Designing an antibody against an AsnC family regulator

A strand tyrosine marks this site on an AsnC family transcriptional regulator from a Lentisphaeria bacterium; the site also takes in a helix and an acidic tail. All structures and binding outcomes here are computed predictions rather than laboratory measurements.

Target: MVNAFILINIEGKDVREIATRLLEVEGVTEVYPIAGEYDILAVVRVADNPTLANIIVDEIIHKPGVRHTKTLFALDSYAKVDLEEVYRL

Starting antibody Fv: VH: QVQLVQSGAEVKKPGASVKVSCKASGYIFTDGNMNWVRQATGQGLEWMGGMNVKSGRTGYAQKFQGRVTMTTNTAISTAYMELSSLRSEDTAVYYCVRLRILNFFGKLIVILRPWGQGTLVTVSS VL: QSVLTQPPSASGTPGQRVTISCSGSSSIMDKYGVSWYQQLPGTAPKLLIYSDDVRPSGVPDRFSGSKSGTSASLAIGGLQSEDEADYYCAAYDDSGKPRTVFGGGTRLTVL

In silico complex, binder last:
Amino acid sequence: MVNAFILINIEGKDVREIATRLLEVEGVTEVYPIAGEYDILAVVRVADNPTLANIIVDEIIHKPGVRHTKTLFALDSYAKVDLEEVYRL
Amino acid sequence: QVQLVQSGAEVKKPGASVKVSCKASGYIFTDGNMNWVRQATGQGLEWMGGMNVKSGRTGYAQKFQGRVTMTTNTAISTAYMELSSLRSEDTAVYYCVRLRILNFFGKLIVILRPWGQGTLVTVSS
Amino acid sequence: QSVLTQPPSASGTPGQRVTISCSGSSSIMDKYGVSWYQQLPGTAPKLLIYSDDVRPSGVPDRFSGSKSGTSASLAIGGLQSEDEADYYCAAYDDSGKPRTVFGGGTRLTVL
Repeated sequence: MVNAFILINIEGKDVREIATRLLEVEGVTEVYPIAGEYDILAVVRVADNPTLANIIVDEIIHKPGVRHTKTLFALDSYAKVDLEEVYRL
Repeated sequence: QVQLVQSGAEVKKPGASVKVSCKASGYIFTDGNMNWVRQATGQGLEWMGGMNVKSGRTGYAQKFQGRVTMTTNTAISTAYMELSSLRSEDTAVYYCVRLRILNFFGKLIVILRPWGQGTLVTVSS
Repeated sequence: QSVLTQPPSASGTPGQRVTISCSGSSSIMDKYGVSWYQQLPGTAPKLLIYSDDVRPSGVPDRFSGSKSGTSASLAIGGLQSEDEADYYCAAYDDSGKPRTVFGGGTRLTVL
């Protein structure tokens, strides 16, 4: 399981509409509006790095209204609950 | 494309068992929760149970507890639902469906998509 | 007896706006929101709305959802003959063992 956080800037579009389209991408499990340098945080949970790269290149950066992205790769995860069980049950 | 394809129609006698298959494609099979929903002719949708495919954990509706078993073969991306001690009232279309829990703007949401095409099981003497 | 209550039928003429209600307890309706499914005759259900009011890609914008208190609604504007179908609301209940709960369904007739 590979986890990544994708910071997304949008251009002149409804944040909620763009976030809805992002949530439809396979592997995207969470989408948040955020404040600061970026507009949206998307959390991606996939099997491996090649799948993650394909999602970013083929899906996310081509969504209408996406201006640019920055990807933060999770090196590990520590949680009080099994995150896979929460989002896959 | 994300897709669920089910096995063909079955005719069974009362007291027998049926095992319906559901083959997944277009997503990583262990990255999902497989659910089974049935529908008798002219009736509504009835949730039967679900399975976390990765952990193997199952949860069955009380009505079916003791008669239903949900299993998988991950090597071929296939889920199975077996219903035993069949009665005429078990005549229905049986659907597999992927259940996902997602987080949208801090709120957990549940969606059921995609659905299999359905499998008619007829129980008659 | 369904935990989510829908009227058994609804009707309208082409071009009209029709609403279908779904009610249940706050514990069932609130945590994960309400989703709506369309079932055309002889086909599997199709997701129309999730999280009370979110429309997935590919669903026409004449379909909309809302929720007020313990009552959710599916609205269909500009009614078309292909909208003749059964409509189900659904909710996810994890107050005990997790389960999916469906309403009893509403048969929409387009006159």

Antibody residues are labelled heavy or light and numbered sequentially along each chain; all others belong to the target. The starting design is the current lead until a trial improves on it.

1. Problem: Any binding benefit from valine in place of heavy Ile101 and aspartate in place of heavy Asn103? Solution: None; they are a large predicted liability. The isoleucine touches Tyr87, while the asparagine pairs backbones with Thr29 and Val31 and hydrogen-bonds to Tyr32. The variant cannot be placed reliably, perhaps because aspartate brings negative charge beside Glu30.

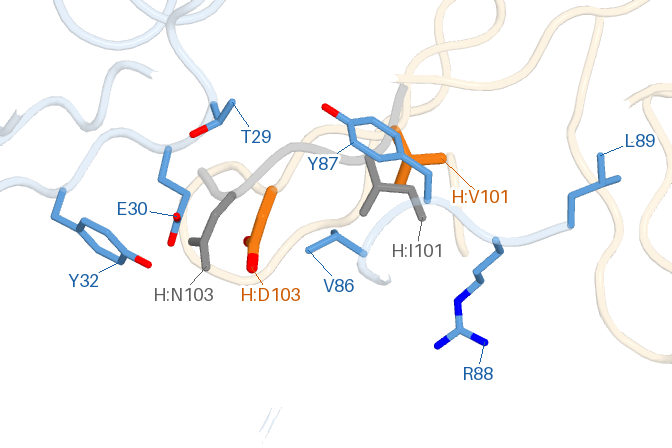
Heavy Asp103 and Val101 (orange) replace the old side chains (gray), with target Glu30, Tyr32 and Tyr87 in blue. Only one of the repeated predictions is pictured each time, with dashes for its possible hydrogen bonds; the text goes by what most predictions agree on, which may be fewer bonds.

2. Problem: Does the antibody attach better with asparagine in place of heavy Lys54 and tyrosines in place of heavy Arg100 and heavy Asn103? Solution: No, predicted attachment is far poorer. The lysine and arginine form salt bridges with Glu84 and Glu26 respectively, which neutral replacements cannot do. The new contacts are uncertain.

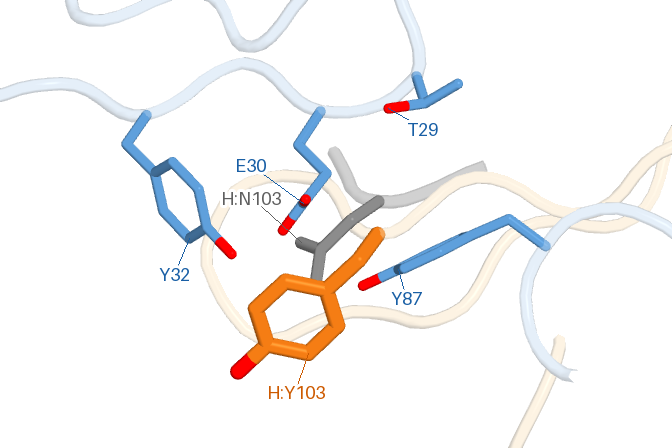
Tyrosine in place of heavy Asn103, overlaid on the earlier pose, with Glu30 and Tyr32.

3. Problem: Isoleucine in place of heavy Leu102, tryptophan in place of heavy Phe104 and proline in place of heavy Phe105: keep or toss? Solution: Toss; predicted binding worsens sharply. The original trio covers helix and strand, including Ala19, Leu23 and Val31. No dependable pose emerges; proline, lacking an amide hydrogen, may disrupt backbone pairing with Val31.

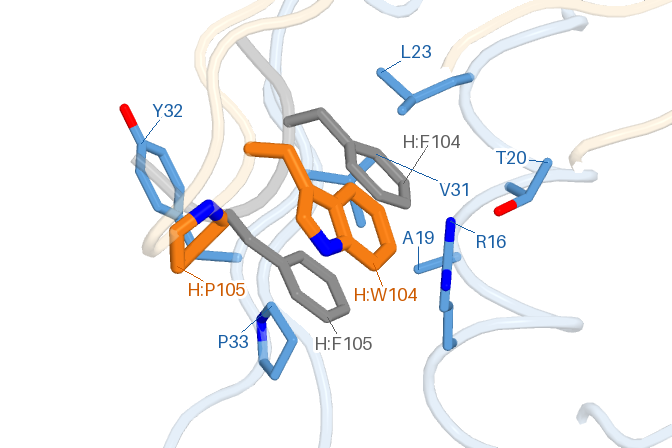
Tryptophan and proline in place of heavy Phe104 and Phe105, with Ala19, Leu23 and Val31.

4. Problem: What follows from serine in place of heavy Asn52, arginine in place of heavy Gly106 and asparagine in place of light Tyr92? Solution: Greatly reduced predicted binding. All three originals only graze the target, and the variant's placement is unclear, so contacts leave this unexplained.

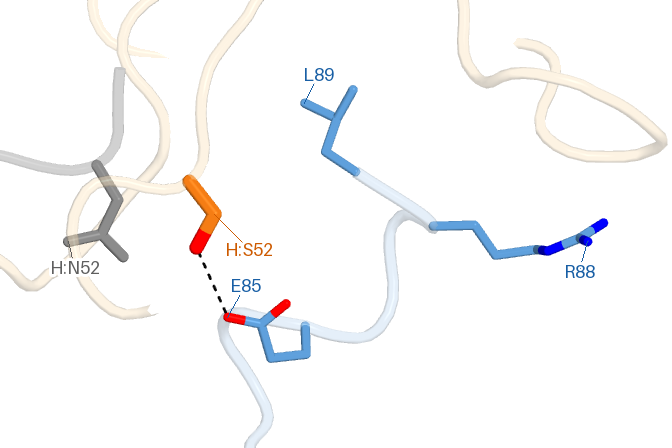
Serine in place of heavy Asn52, with Glu85, Arg88 and Leu89.

5. Problem: How does engagement change with leucines in place of heavy Tyr27 and heavy Arg57, and proline in place of heavy Ile109? Solution: It is predicted to weaken. The tyrosine rests against Glu26, the arginine pairs with Glu85, and the isoleucine skims Leu23. Without a trustworthy pose, lost charge and a constrained loop are only possible causes.

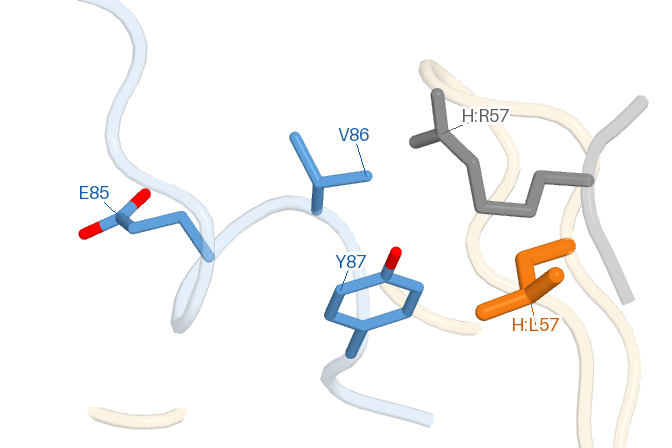
Leucine in place of heavy Arg57, with Glu85, Val86 and Tyr87.

6. Problem: Would the antibody hold more firmly with glutamate in place of heavy Asp31, leucine in place of heavy Ile101 and phenylalanine in place of heavy Leu102? Solution: No, less firmly, as modelled. The originals meet Arg88, Tyr87, Leu23 and Thr29; the new contacts are unresolved. Each substitution preserves chemical character, suggesting that shape matters.

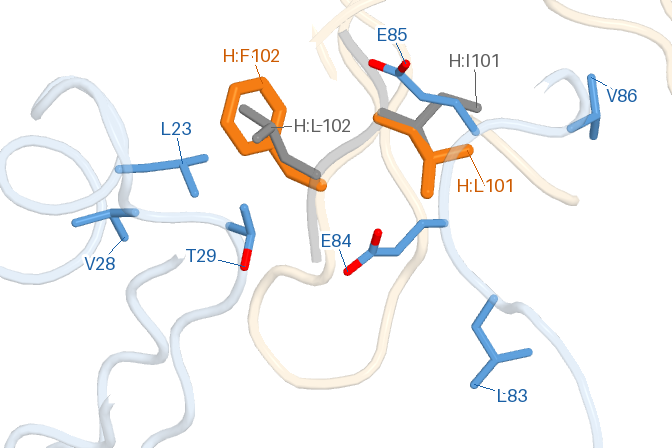
Phenylalanine and leucine in place of heavy Leu102 and Ile101, with Leu23, Thr29 and Val86.

7. Problem: Any benefit from glutamine in place of heavy Leu102, leucine in place of heavy Phe105 and histidine in place of light Ser57? Solution: None; predicted binding falls. Glutamine trades Thr29 packing for a hydrogen bond to Val28's backbone, and histidine loses serine's side-chain bonds to Arg21 and Glu24. Leucine keeps the backbone pairing and Pro33 contact but gives up packing against Arg16, Ala19, Val31 and Tyr32, probably underfilling that patch.

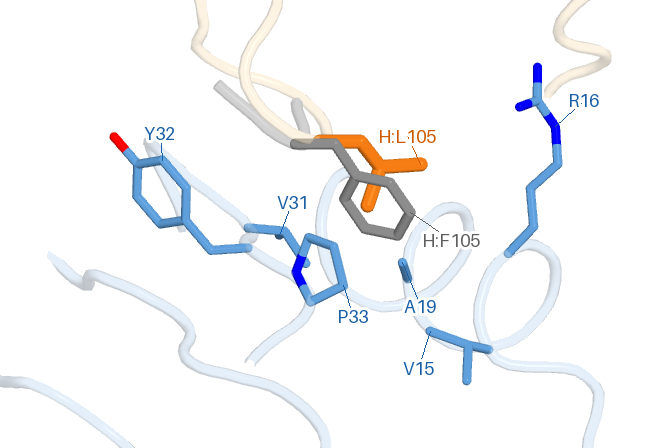
Leucine in place of heavy Phe105, with Arg16, Val31 and Pro33.

8. Problem: Is attachment better with serine in place of heavy Asn52 and phenylalanine in place of heavy Ile109? Solution: No, it is predicted to be far worse. Both originals make marginal contact, and no reliable pose explains the drop. This serine also appears in trial 4, but never alone.

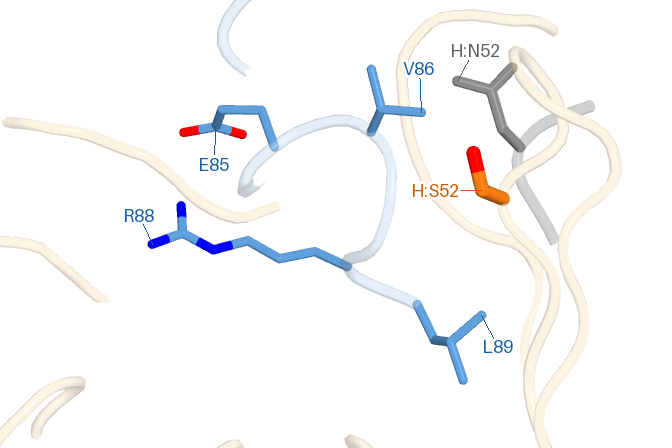
Serine in place of heavy Asn52, with Glu85, Val86 and Arg88.

9. Problem: Phenylalanine in place of heavy Tyr27, arginine in place of heavy Ser55 and tyrosine in place of heavy Phe104: keep or toss? Solution: Toss; computed binding worsens. Phenylalanine retains Glu26, arginine adds salt bridges to Asp82 and Glu85, and tyrosine exchanges Arg16 contact for Val31 contact and a Thr20 hydrogen bond. These apparent gains do not explain the decline.

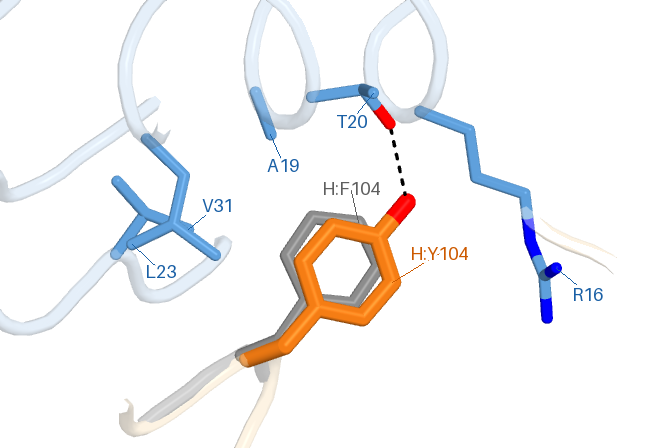
Tyrosine in place of heavy Phe104, with Ala19, Thr20 and Leu23.

10. Problem: What is the consequence of arginine in place of heavy Ile101 and lysine in place of heavy Gly106? Solution: Reduced predicted binding. Arginine swaps Tyr87 packing for a Glu85 salt bridge but sits against Arg88, probably with repulsion. Lysine finds no steady partner. The pose shifts, and heavy Arg57 and heavy Arg100 lose their salt bridges.

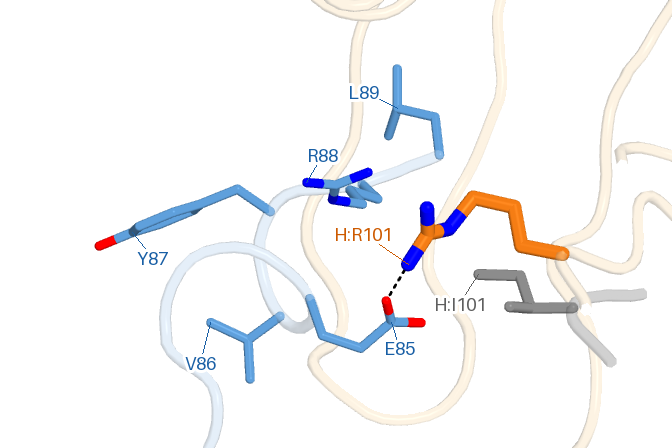
Arginine in place of heavy Ile101, with Glu85, Tyr87 and Arg88.

11. Problem: How does engagement change with arginine in place of heavy Asn52 and leucine in place of heavy Phe104? Solution: It is predicted to strengthen, making this the current lead. Where asparagine hardly reaches the tail, arginine pairs with Glu85 and hydrogen-bonds to the Glu84 and Leu89 backbones. Leucine keeps Ala19 and Leu23 while releasing Arg16 and Thr20, and heavy Phe105 gains Val15. Better charge matching, easier packing or both may contribute.

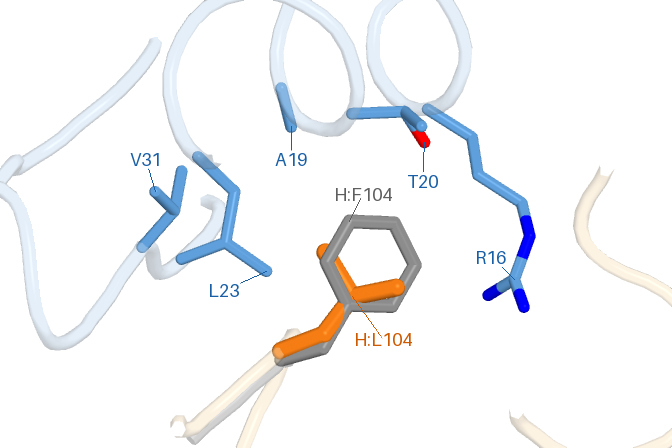
Leucine in place of heavy Phe104, with Ala19, Thr20 and Leu23.

12. Problem: Would tyrosines in place of heavy Arg98, heavy Phe105 and light Pro56 give a firmer hold? Solution: No, a looser one is expected. Light Tyr56 gains Glu24 packing, but heavy Tyr98 forfeits a Glu26 salt bridge. Heavy Tyr105 loses packing against Val15, Ala19, Val31 and Tyr32, suggesting that its hydroxyl suits this largely nonpolar patch poorly.

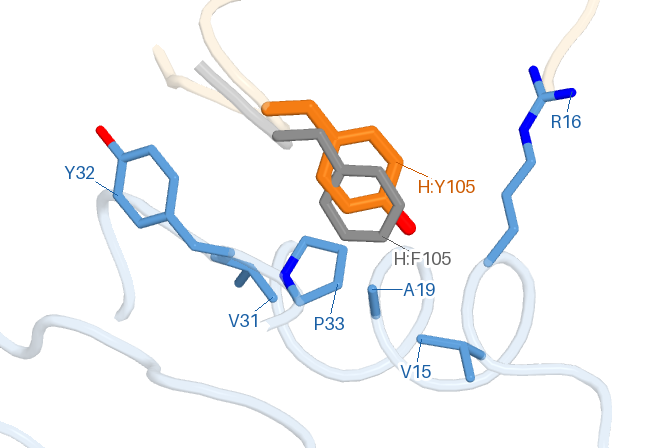
Tyrosine in place of heavy Phe105, with Val15, Ala19 and Pro33.

13. Problem: Any benefit from glutamine in place of heavy Arg52, tyrosine in place of light Val54 and lysine in place of light Ser57? Solution: None; they are a predicted liability. Glutamine still bonds to the tail's backbone but loses the Glu85 salt bridge, and lysine drops serine's side-chain hydrogen bonds. These losses may outweigh tyrosine's added Arg16 contact.

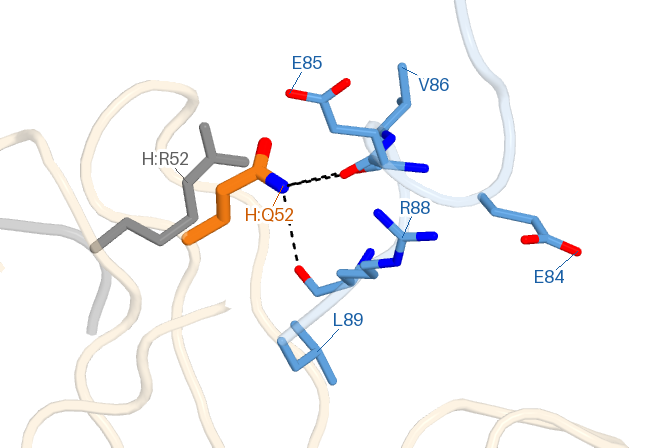
Glutamine in place of heavy Arg52, with Glu85, Val86 and Arg88.

14. Problem: Does the antibody attach better with valine in place of heavy Leu104, lysine in place of heavy Leu108 and tryptophan in place of light Arg55? Solution: No, modelled attachment is much poorer. The leucines contact Ala19, Leu23 and Tyr87, and the arginine shares a backbone hydrogen bond with Arg21. The new pose is uncertain, but shortening one leucine and putting charge at the other could spoil packing.

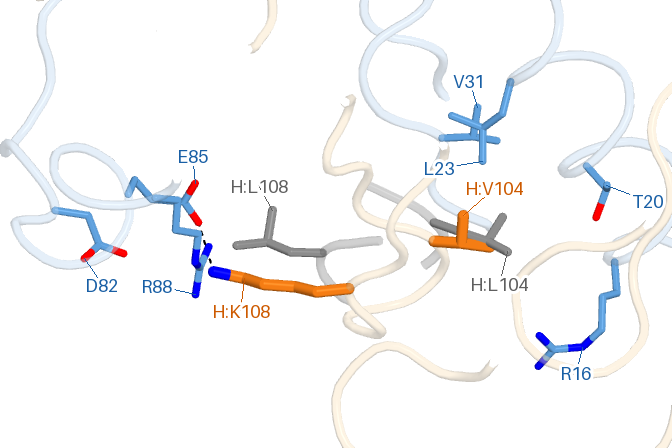
Valine and lysine in place of heavy Leu104 and Leu108, with Leu23, Glu85 and Arg88.

15. Problem: Serine in place of heavy Gly32, threonine in place of heavy Ile111 and phenylalanine in place of light Tyr92: keep or toss? Solution: Keep; predicted binding improves, and this becomes the current lead. Phenylalanine trades an Arg88 hydrogen bond for packing against Val86 and Tyr87, which plausibly suits a nonpolar ring. Serine and threonine make little or no contact. The pose shifts: heavy Ile28 gains Met1 and Val46, heavy Asp31 pairs with Arg45, and heavy Lys54 loses Glu84. No substitution can be credited alone.

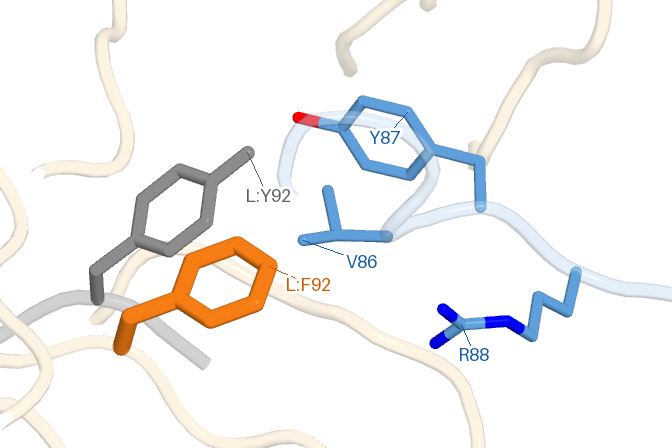
Phenylalanine in place of light Tyr92, with Val86, Tyr87 and Arg88.

The best design combines the substitutions of trials 11 and 15 and is predicted to bind far better than the start: VH: QVQLVQSGAEVKKPGASVKVSCKASGYIFTDSNMNWVRQATGQGLEWMGGMRVKSGRTGYAQKFQGRVTMTTNTAISTAYMELSSLRSEDTAVYYCVRLRILNLFGKLIVTLRPWGQGTLVTVSS VL: QSVLTQPPSASGTPGQRVTISCSGSSSIMDKYGVSWYQQLPGTAPKLLIYSDDVRPSGVPDRFSGSKSGTSASLAIGGLQSEDEADYYCAAFDDSGKPRTVFGGGTRLTVL

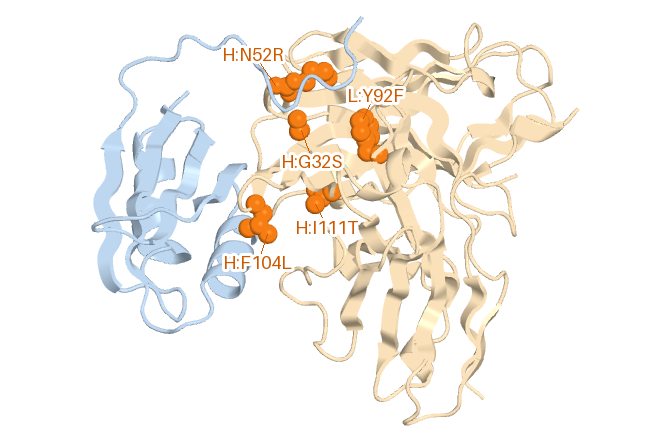
The final complex, with the target pale blue, the antibody pale orange and substituted side chains as orange spheres.

What does this target want? Since substitutions come in groups, individual preferences are inferences. The predictions favor a heavy-chain loop that pairs backbones with Thr29 and Val31, with a small neutral amide at heavy Asn103, a plain aromatic ring at heavy Phe105, and leucines at heavy 102 and 104 against the helix. They also favor arginines at heavy 52 and 57 for the acidic tail and at heavy 98 and 100 for Glu26, with nonpolar heavy Ile101 and light Phe92 around Val86. They disfavor removing those positive charges, adding charge or proline to the loop's packing positions, and shrinking heavy Phe105 or giving it a hydroxyl.